# Shaping a nanobody against a bacterial protein

A phenylalanine offers its aromatic ring from a helix of our target, the bacterial molybdopterin-guanine dinucleotide biosynthesis protein A like protein. It belongs to a site that mixes hydrophobic side chains with acidic loops.

Target sequence: MLKDITSVQPLENYQLHLKFEDNQEGVVDISQLIEFTGIFAPLQDLTYFNQVKLNPEWGTIYWENGADLDPDVLYCIVTNQIISTYEKASFR

Starting nanobody: EVQLVESGGGLVQPGGSLRLSCAASGYTFGIYIMGWYRQAPGKGREFVAAILYSGTAGYADSVKGRFTISRDNSKNTVYLQMNSLRAEDTAVYYCAAVSVSYSVSDYWGQGTQVTVSS

The predicted pose of the binder on its target:
């Protein structure tokens, strides 16, 4: 079940404050989730990391180079849910 | 494309231990949360444990204190140490790679059978 992100605000370091369509909100440390390689390598630069964007049509966050993060994964982390209810589509 | 192969399942007596392994191949990014799920006959798939890239782990309440998930990012392998096994742990155990990226697919292994029987 998808939960749209309605607000993203970069904080210090690699933290993002996120708000979701159901009014849940919290802070996620992105450096805990990813290795800064490949398409995510530029995100290691905090100036670039802080340029994160919200796609309001799809409720997703992304960076200009095409890096993105799955709002369902982020929702589970923000709400302290175990990924037991995760229903992400299996491929694109 | 990622492929996941589980191993280490088998028949064990109650109170025994097993260690499951999940070898991943073909992945190119450190963008996966690795997890174990299980499915007993006639039941739905149930979350068991997950581990973030950083090594932070989470567990279903039914296995806390008995099961330990770990990952070795240099070997692309995830482990599930299962101790104090009970009959209700009997299931097919699946390894999963859950992408943190919206545009990258998740992957599932074929499963390994664990049977706990006296």
């Amino acid at each position: 079940m998808l939960k749209d992100i309605t607000s993203v605000q970069p904080l210090e370091n690699y933290q993002l404050h996120l708000k979701f369509e159901d009014n849940q909100e919290g802070v996620v440390d992105i450096s805990q989730l990813i290795e800064f390689t490949g398409i995510f390598a530029p995100l290691q630069d905090l100036t670039y990391f802080n340029q994160v964007k919200l796609n309001p049509e799809w409720g997703t966050i992304y960076w200009e180079n095409g890096a993105d993060l799955d709002p369902d994964v982020l929702y589970c982390i923000v709400t302290n849910q175990i990924i037991s209810t995760y229903e992400k589509a299996s491929f694109r | 494309e990622v492929q996941l192969v589980e191993s280490g399942g088998g028949l064990v007596q109650p109170g025994g231990s097993l260690r499951l392994s999940c070898a991943a191949s073909g992945y190119t990014f450190g963008i996966y949360i690795m997890g174990w799920y299980r499915q007993a006959p006639g039941k739905g798939r149930e979350f068991v444990a997950a581990i973030l890239y950083s090594g932070t782990a989470g567990y279903a309440d039914s296995v806390k204190g008995r099961f330990t998930i770990s990952r070795d990012n240099s070997k692309n392998t995830v482990y599930l140490q299962m101790n104090s096994l009970r009959a209700e742990d009997t299931a097919v155990y699946y390894c999963a790679a859950v992408s943190v990226s919206y545009s990258v697919s998740d992957y599932w292994g074929q499963g390994t059978q664990v049977t706990v029987s006296s």

Every structure and outcome here is computed by a structure prediction model, and none is measured. Numbering runs sequentially along each chain, without an antibody scheme.

At the start, the binder's CDR1 loop meets target Glu35 and that phenylalanine, Phe40. CDR2 lies along target Gln32 to Glu35, and CDR3 reaches target Asp68, Asp70 and Lys88. Each mutant is built on and compared with the best design so far, called the reference. Mutations are always in the binder.

1. Q: What does Tyr53Glu/Tyr59Thr/Ser103Asn do? Binder Tyr53 rests on target Ile34 and Glu35, Tyr59 has no steady contact, and Ser103 hydrogen-bonds to target Asp68. A: Predicted affinity decreases sharply. The model cannot place the binder reliably, so there are no new contacts to read. An acid near target Glu35 may be unwelcome, but any of the mutations could contribute.

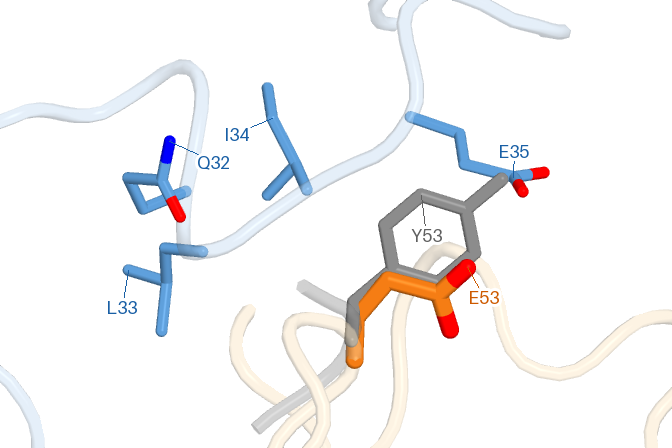
Tyr53Glu, with the old side chain in gray, the new one in orange, and target Gln32, Leu33, Ile34 and Glu35 in blue. The close-ups each come from a single predicted structure, whose polar contacts are dashed; a bond that most other predictions lack is treated as absent in the text.

2. Q: How does Gly58Tyr/Val98Ile fare? In CDR2, Gly58 has no steady partner, while Val98 in CDR3 leans on target Tyr86. A: This is a better predicted binder, and it becomes the reference. Tyr58 reaches target Ile82, while Ile98 only grazes target Val73. The ring plausibly covers hydrophobic surface that glycine cannot, though its effect is not isolated.

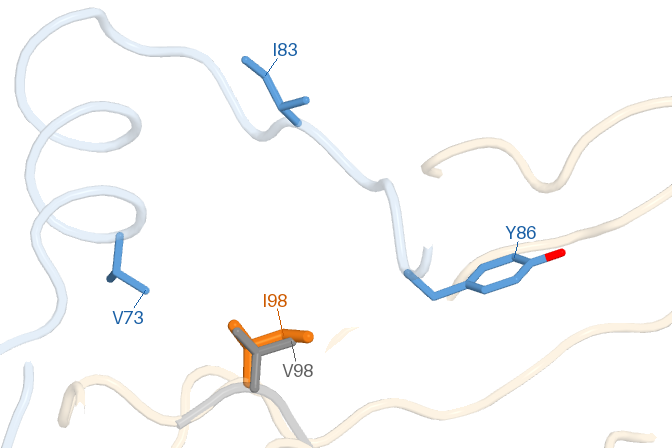
Val98Ile with target Val73, Ile83 and Tyr86.

3. Q: What about Leu52Ala/Tyr53Arg/Val100Leu? Binder Leu52 touches target Leu33, and Tyr53 spans target Leu33 to Glu35. Val100 meets target Leu69 and pairs its backbone with target Asp70. A: The predicted effect is strongly negative. Ala52 hardly reaches the target, although Arg53 bonds to the backbone of target Ser31 and Leu100 contacts target Leu33, Ile34 and Val73. These gains may not repay the loss of bulk at 52 and a ring at 53.

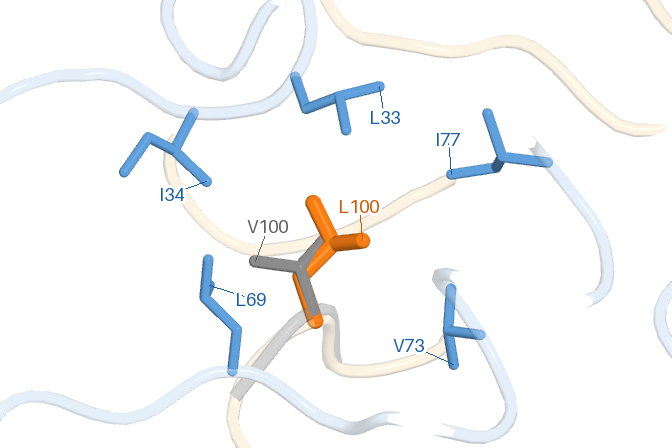
Val100Leu with target Leu33, Ile34, Leu69 and Val73.

4. Q: What follows from Thr28Gln/Leu52Ile/Ser54Gly? Binder Thr28 has no steady contact, Leu52 sits on target Leu33, and Ser54 both touches target Gln32 and bonds to its backbone. A: Predicted affinity increases, and all three mutations are carried forward. Gln28 brushes target Thr37 and Gly38, Ile52 covers target Gln32 and Leu33, and Gly54 keeps the backbone bond. Binder Ile33 and Val100 also gain contact with target Leu33, suggesting a closer fit around it.

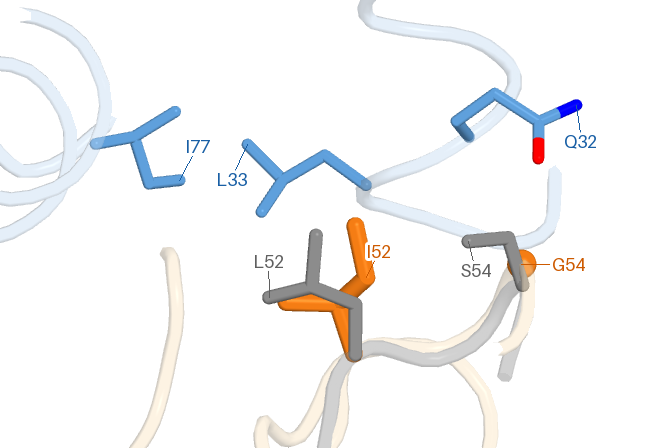
Leu52Ile and Ser54Gly with target Gln32, Leu33 and Ile77.

5. Q: How does Ile52Gln/Tyr53Lys/Tyr59Trp compare? Binder Ile52 and Tyr53 together cover target Gln32 to Glu35, while Tyr59 skims target Ile82. A: It is less likely to bind, by the model. Gln52 still meets target Leu33, Lys53 adds hydrogen bonds to the target backbone, and Trp59 finds no steady partner. Binder Val100 loses target Leu33 and Ile34, so the polar gains may come at the expense of hydrophobic packing.

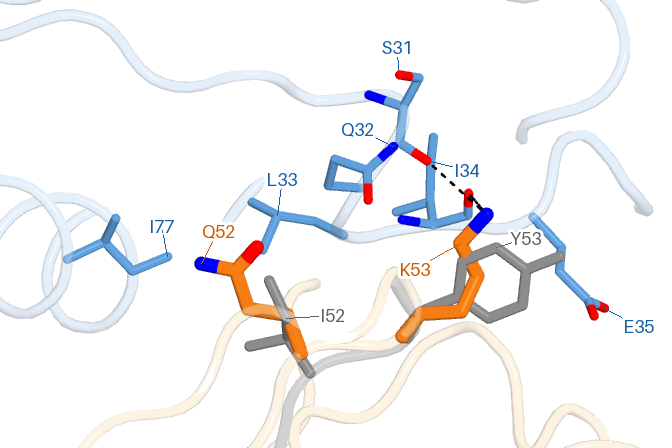
Tyr53Lys and Ile52Gln with target Ser31 to Glu35 and Ile77.

6. Q: What happens with Gly30Leu/Tyr53Arg? Binder Gly30 shares a backbone hydrogen bond with target Glu35, and Tyr53 lies against target Ile34 and Glu35. A: The pair is predicted to weaken binding greatly. Leu30 touches target Glu35 without the backbone bond, and Arg53 forms a salt bridge to the same residue. Pairing charges apparently cannot replace what the glycine, the tyrosine or both provide.

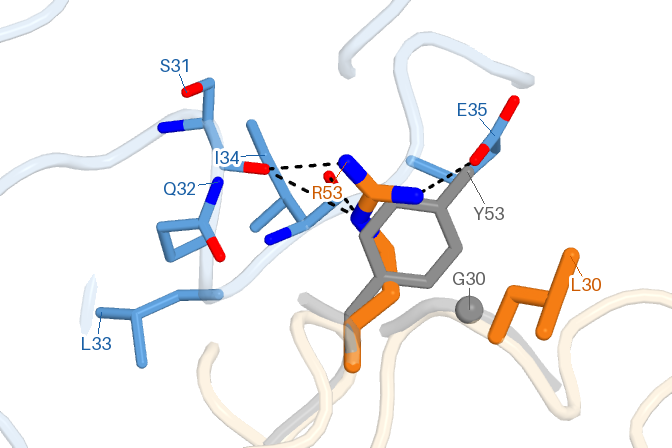
Tyr53Arg and Gly30Leu with target Ser31 to Glu35.

7. Q: Where does Ile31Thr/Tyr102Arg lead? Binder Ile31 touches target Phe40, while Tyr102 rests on target Asp70 and bonds through its backbone to target Asp68. A: The predicted effect is positive, making this the reference. Thr31 keeps the contact with target Phe40, and Arg102 lies against target Thr60, Asp70 and Phe91. Binder Val100 now reaches target Phe40, and Tyr53 gains a backbone bond with target Leu33. A positive charge may suit this acidic patch, though no salt bridge appears.

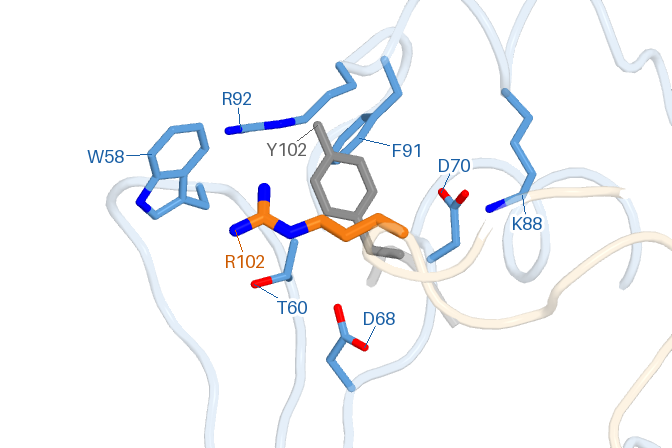
Tyr102Arg with target Trp58, Thr60, Asp68, Asp70 and Phe91.

8. Q: What is the effect of Gly30Leu/Thr31Phe? Binder Gly30 bonds to the backbone of target Glu35, and Thr31 meets target Phe40. A: This is a much poorer predicted binder. Leu30 keeps the backbone bond this time, and Phe31 contacts target Thr37 and Phe40. However, target Leu33 loses its packing with Ile52 and its backbone bond with Tyr53, so bulk in CDR1 may disturb CDR2.

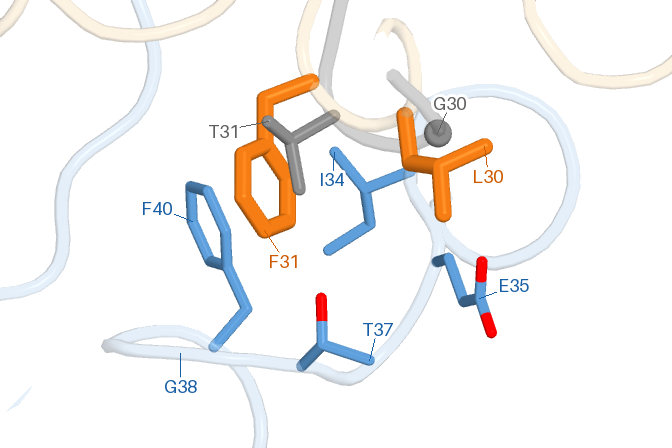
Thr31Phe and Gly30Leu with target Glu35, Thr37 and Phe40.

9. Q: How does the model treat Ile52Thr/Ser101Glu? Binder Ile52 covers target Gln32 and Leu33, and Ser101 hydrogen-bonds to target Asp68 and Lys88. A: Predicted affinity decreases. Thr52 bonds to the backbone of target Gln32, while Glu101 gives up serine's bonds and lies against target Phe40. Repulsion from target Asp68 and Asp70 is a plausible contributor.

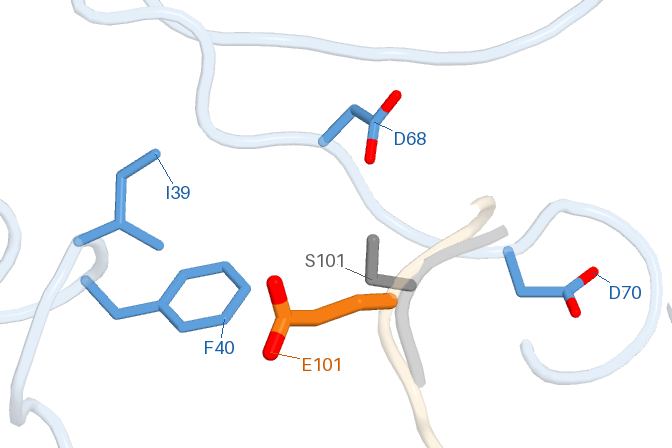
Ser101Glu with target Ile39, Phe40, Asp68 and Asp70.

10. Q: What comes of Ile33Val/Ile98Trp? Both binder isoleucines touch target Ile83, and binder Ile33 also meets target Leu33. A: The mutations are predicted to weaken binding. Val33 makes only glancing contacts, and Trp98 just brushes target Ser84. Valine may be too short for its space, and tryptophan too large to settle where isoleucine sits.

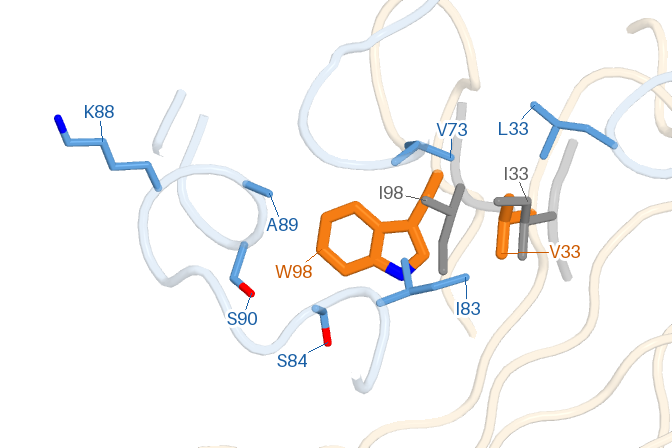
Ile98Trp and Ile33Val with target Leu33, Val73, Ile83 and Ser84.

11. Q: And Thr31Val/Tyr53Gly? Binder Thr31 touches target Phe40, while Tyr53 covers target Ile34 and Glu35 and bonds to the backbone of target Leu33. A: By the model, this mutant is far less likely to bind. Both new residues make only faint contact, and that backbone bond disappears. Binder Ile52 and Val100 each lose some packing too, suggesting that the ring supports the surrounding interface.

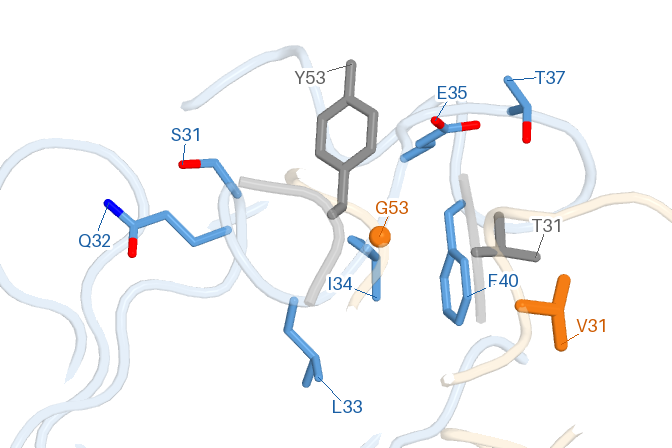
Tyr53Gly and Thr31Val with target Ser31 to Glu35 and Phe40.

12. Q: What does Gln28Thr/Ile33Trp/Gly54Leu change? Binder Gln28 rests on target Thr37, binder Ile33 bridges target Leu33 and Ile83, and Gly54 bonds to the backbone of target Gln32. A: Predicted affinity decreases steeply. Trp33 leaves target Leu33 and contacts target Val73, Cys76, Ile77 and Ile83. Leu54 keeps the backbone bond, and Thr28 touches only lightly. The added bulk may shift the binder, as Tyr53 loses its backbone bond.

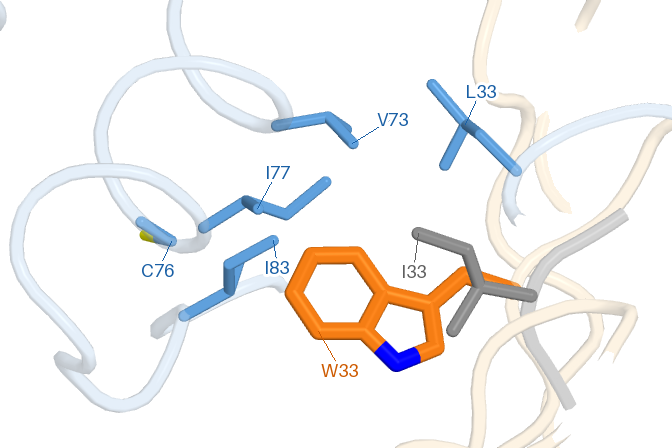
Ile33Trp with target Leu33, Val73, Cys76, Ile77 and Ile83.

13. Q: How does Ile33Leu/Tyr58Asp turn out? Binder Ile33 touches target Leu33 and Ile83, and Tyr58 now lies on target Ile77 and Ile83. A: The predicted effect is negative. The new leucine meets target Val73 instead, while Asp58 touches target Ile82 and bonds to its backbone. Both positions let go of target Ile83, which probably leaves this hydrophobic patch less well covered.

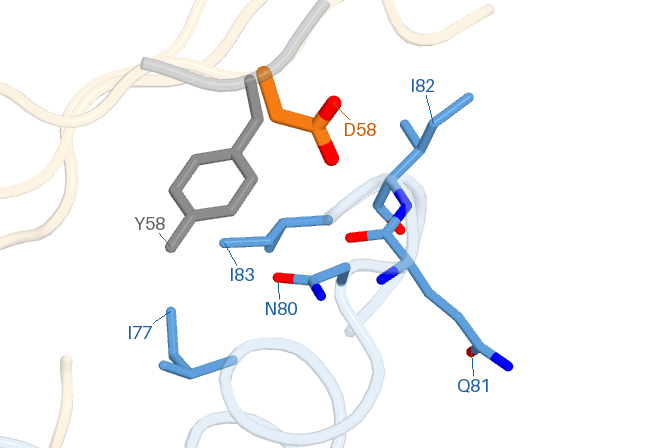
Tyr58Asp with target Ile77, Ile82 and Ile83.

14. Q: What of Gly30Lys/Ser101Asn? Binder Gly30 pairs with the backbone of target Glu35, and Ser101 bonds to target Asp68 and Lys88. A: A far poorer predicted binder results. Lys30 trades the backbone bond for a salt bridge to target Glu35, and Asn101 loses serine's bonds. Binder Thr31 and Val100 also lose target Phe40. Small residues may be what lets these loops approach closely.

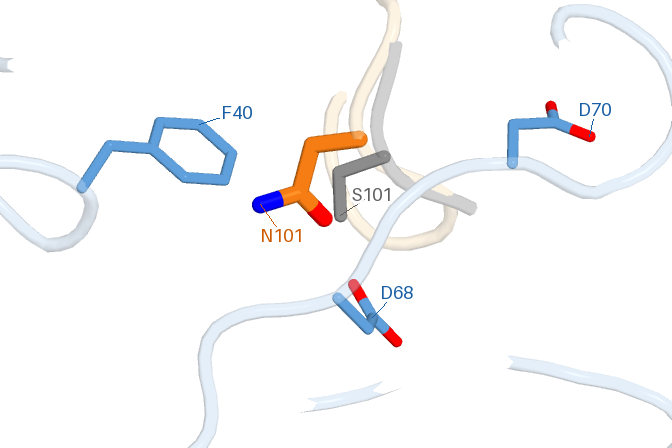
Ser101Asn with target Phe40, Asp68 and Asp70.

15. Q: What does Gly30Arg/Thr31Val/Asp106Thr bring? Binder Gly30 bonds to target Glu35, Thr31 meets target Phe40, and Asp106 grazes target Lys88. A: It is predicted to weaken binding substantially. Arg30 forms a salt bridge with target Glu35 but lacks the backbone bond, and Val31 and Thr106 make only light contact. CDR2 loosens its hold on target Leu33, again hinting that bulk at position 30 unsettles the fit.

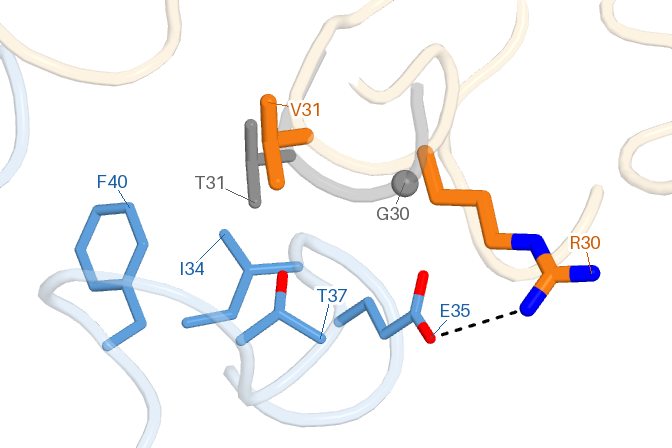
Gly30Arg and Thr31Val with target Ile34, Glu35, Thr37 and Phe40.

16. Q: How does Tyr53Ser/Val100Asn perform? Binder Tyr53 lies along target Leu33 to Glu35, and Val100 nestles among target Leu33, Ile34, Phe40 and Leu69. A: The predicted effect is large and negative. Ser53 retains only target Ile34. Asn100 bonds to the backbone of target Leu33 but loses target Phe40 and Leu69. Burying an amide among hydrophobic residues is probably costly, as is removing the ring.

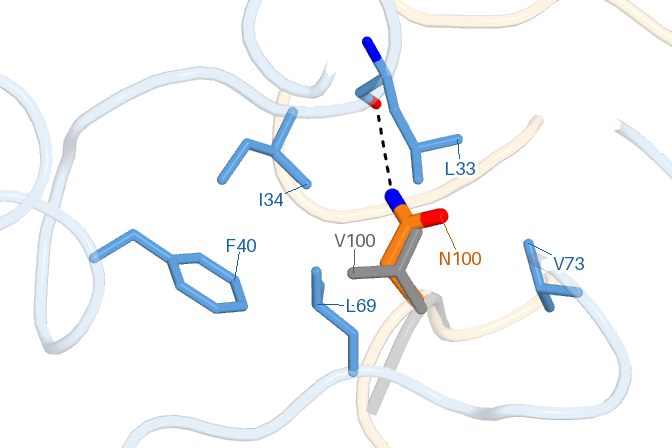
Val100Asn with target Leu33, Ile34, Phe40 and Leu69.

17. Q: What happens with Ile52Asn/Tyr53Arg? Binder Ile52 covers target Gln32 and Leu33, while Tyr53 bonds to target Leu33 and rests on target Ile34 and Glu35. A: The mutant is much less likely to bind, by the model. Asn52 scarcely makes contact, and Arg53 bonds to the backbone of target Ser31 and Ile34. Binder Ile33 and Val100 both lose target Leu33, suggesting that the hydrophobic cluster loosens.

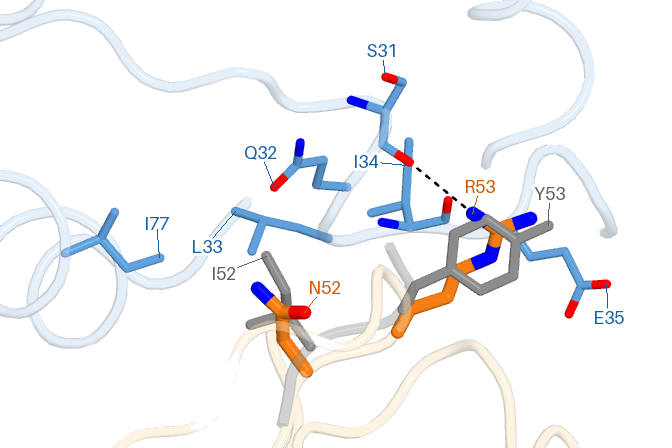
Tyr53Arg and Ile52Asn with target Ser31 to Glu35 and Ile77.

The best design overall is mutant 7, which carries Thr28Gln/Ile31Thr/Leu52Ile/Ser54Gly/Gly58Tyr/Val98Ile/Tyr102Arg. It is a far better predicted binder than the start, and its interface is modelled with confidence.

Final sequence: EVQLVESGGGLVQPGGSLRLSCAASGYQFGTYIMGWYRQAPGKGREFVAAIIYGGTAYYADSVKGRFTISRDNSKNTVYLQMNSLRAEDTAVYYCAAISVSRSVSDYWGQGTQVTVSS

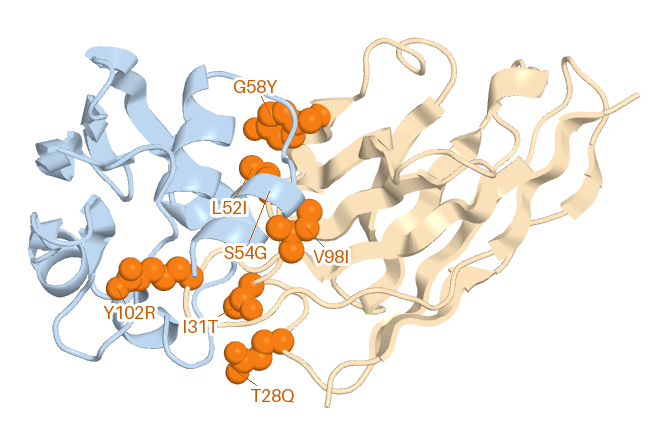
The final complex, with the target in pale blue, the binder in pale orange and side chains that differ from the start as orange spheres.

What does this target want from a binder? The mutations come in groups, so preferences at single positions are inferences. The predictions favor medium-sized, branched hydrophobic residues at the center: binder Ile33, Ile52 and Val100 around target Leu33, with Val100 also reaching target Ile34, Phe40 and Leu69. Binder Ile33, Tyr58 and Ile98 cover target Ile83, with framework Tyr37 and Phe47 alongside.

They also favor backbone pairing along target Gln32 to Glu35, supplied by glycines at binder positions 30 and 54 and a tyrosine at 53. Around this core, binder Gln28 meets target Thr37, a compact Thr31 meets target Phe40, a small Ser101 hydrogen-bonds to target Asp68, and Arg102 lies beside target Asp70.

The predictions disfavor mutants that put a large side chain at binder position 30, tryptophan at 33 or 98, a polar residue at 52 or 100, or an acid at 58 or 101, along with every tested replacement of Tyr53. New salt bridges to target Glu35 do not rescue any mutant that makes them, so the model's preference appears to be for snug hydrophobic packing with the backbone bonds intact.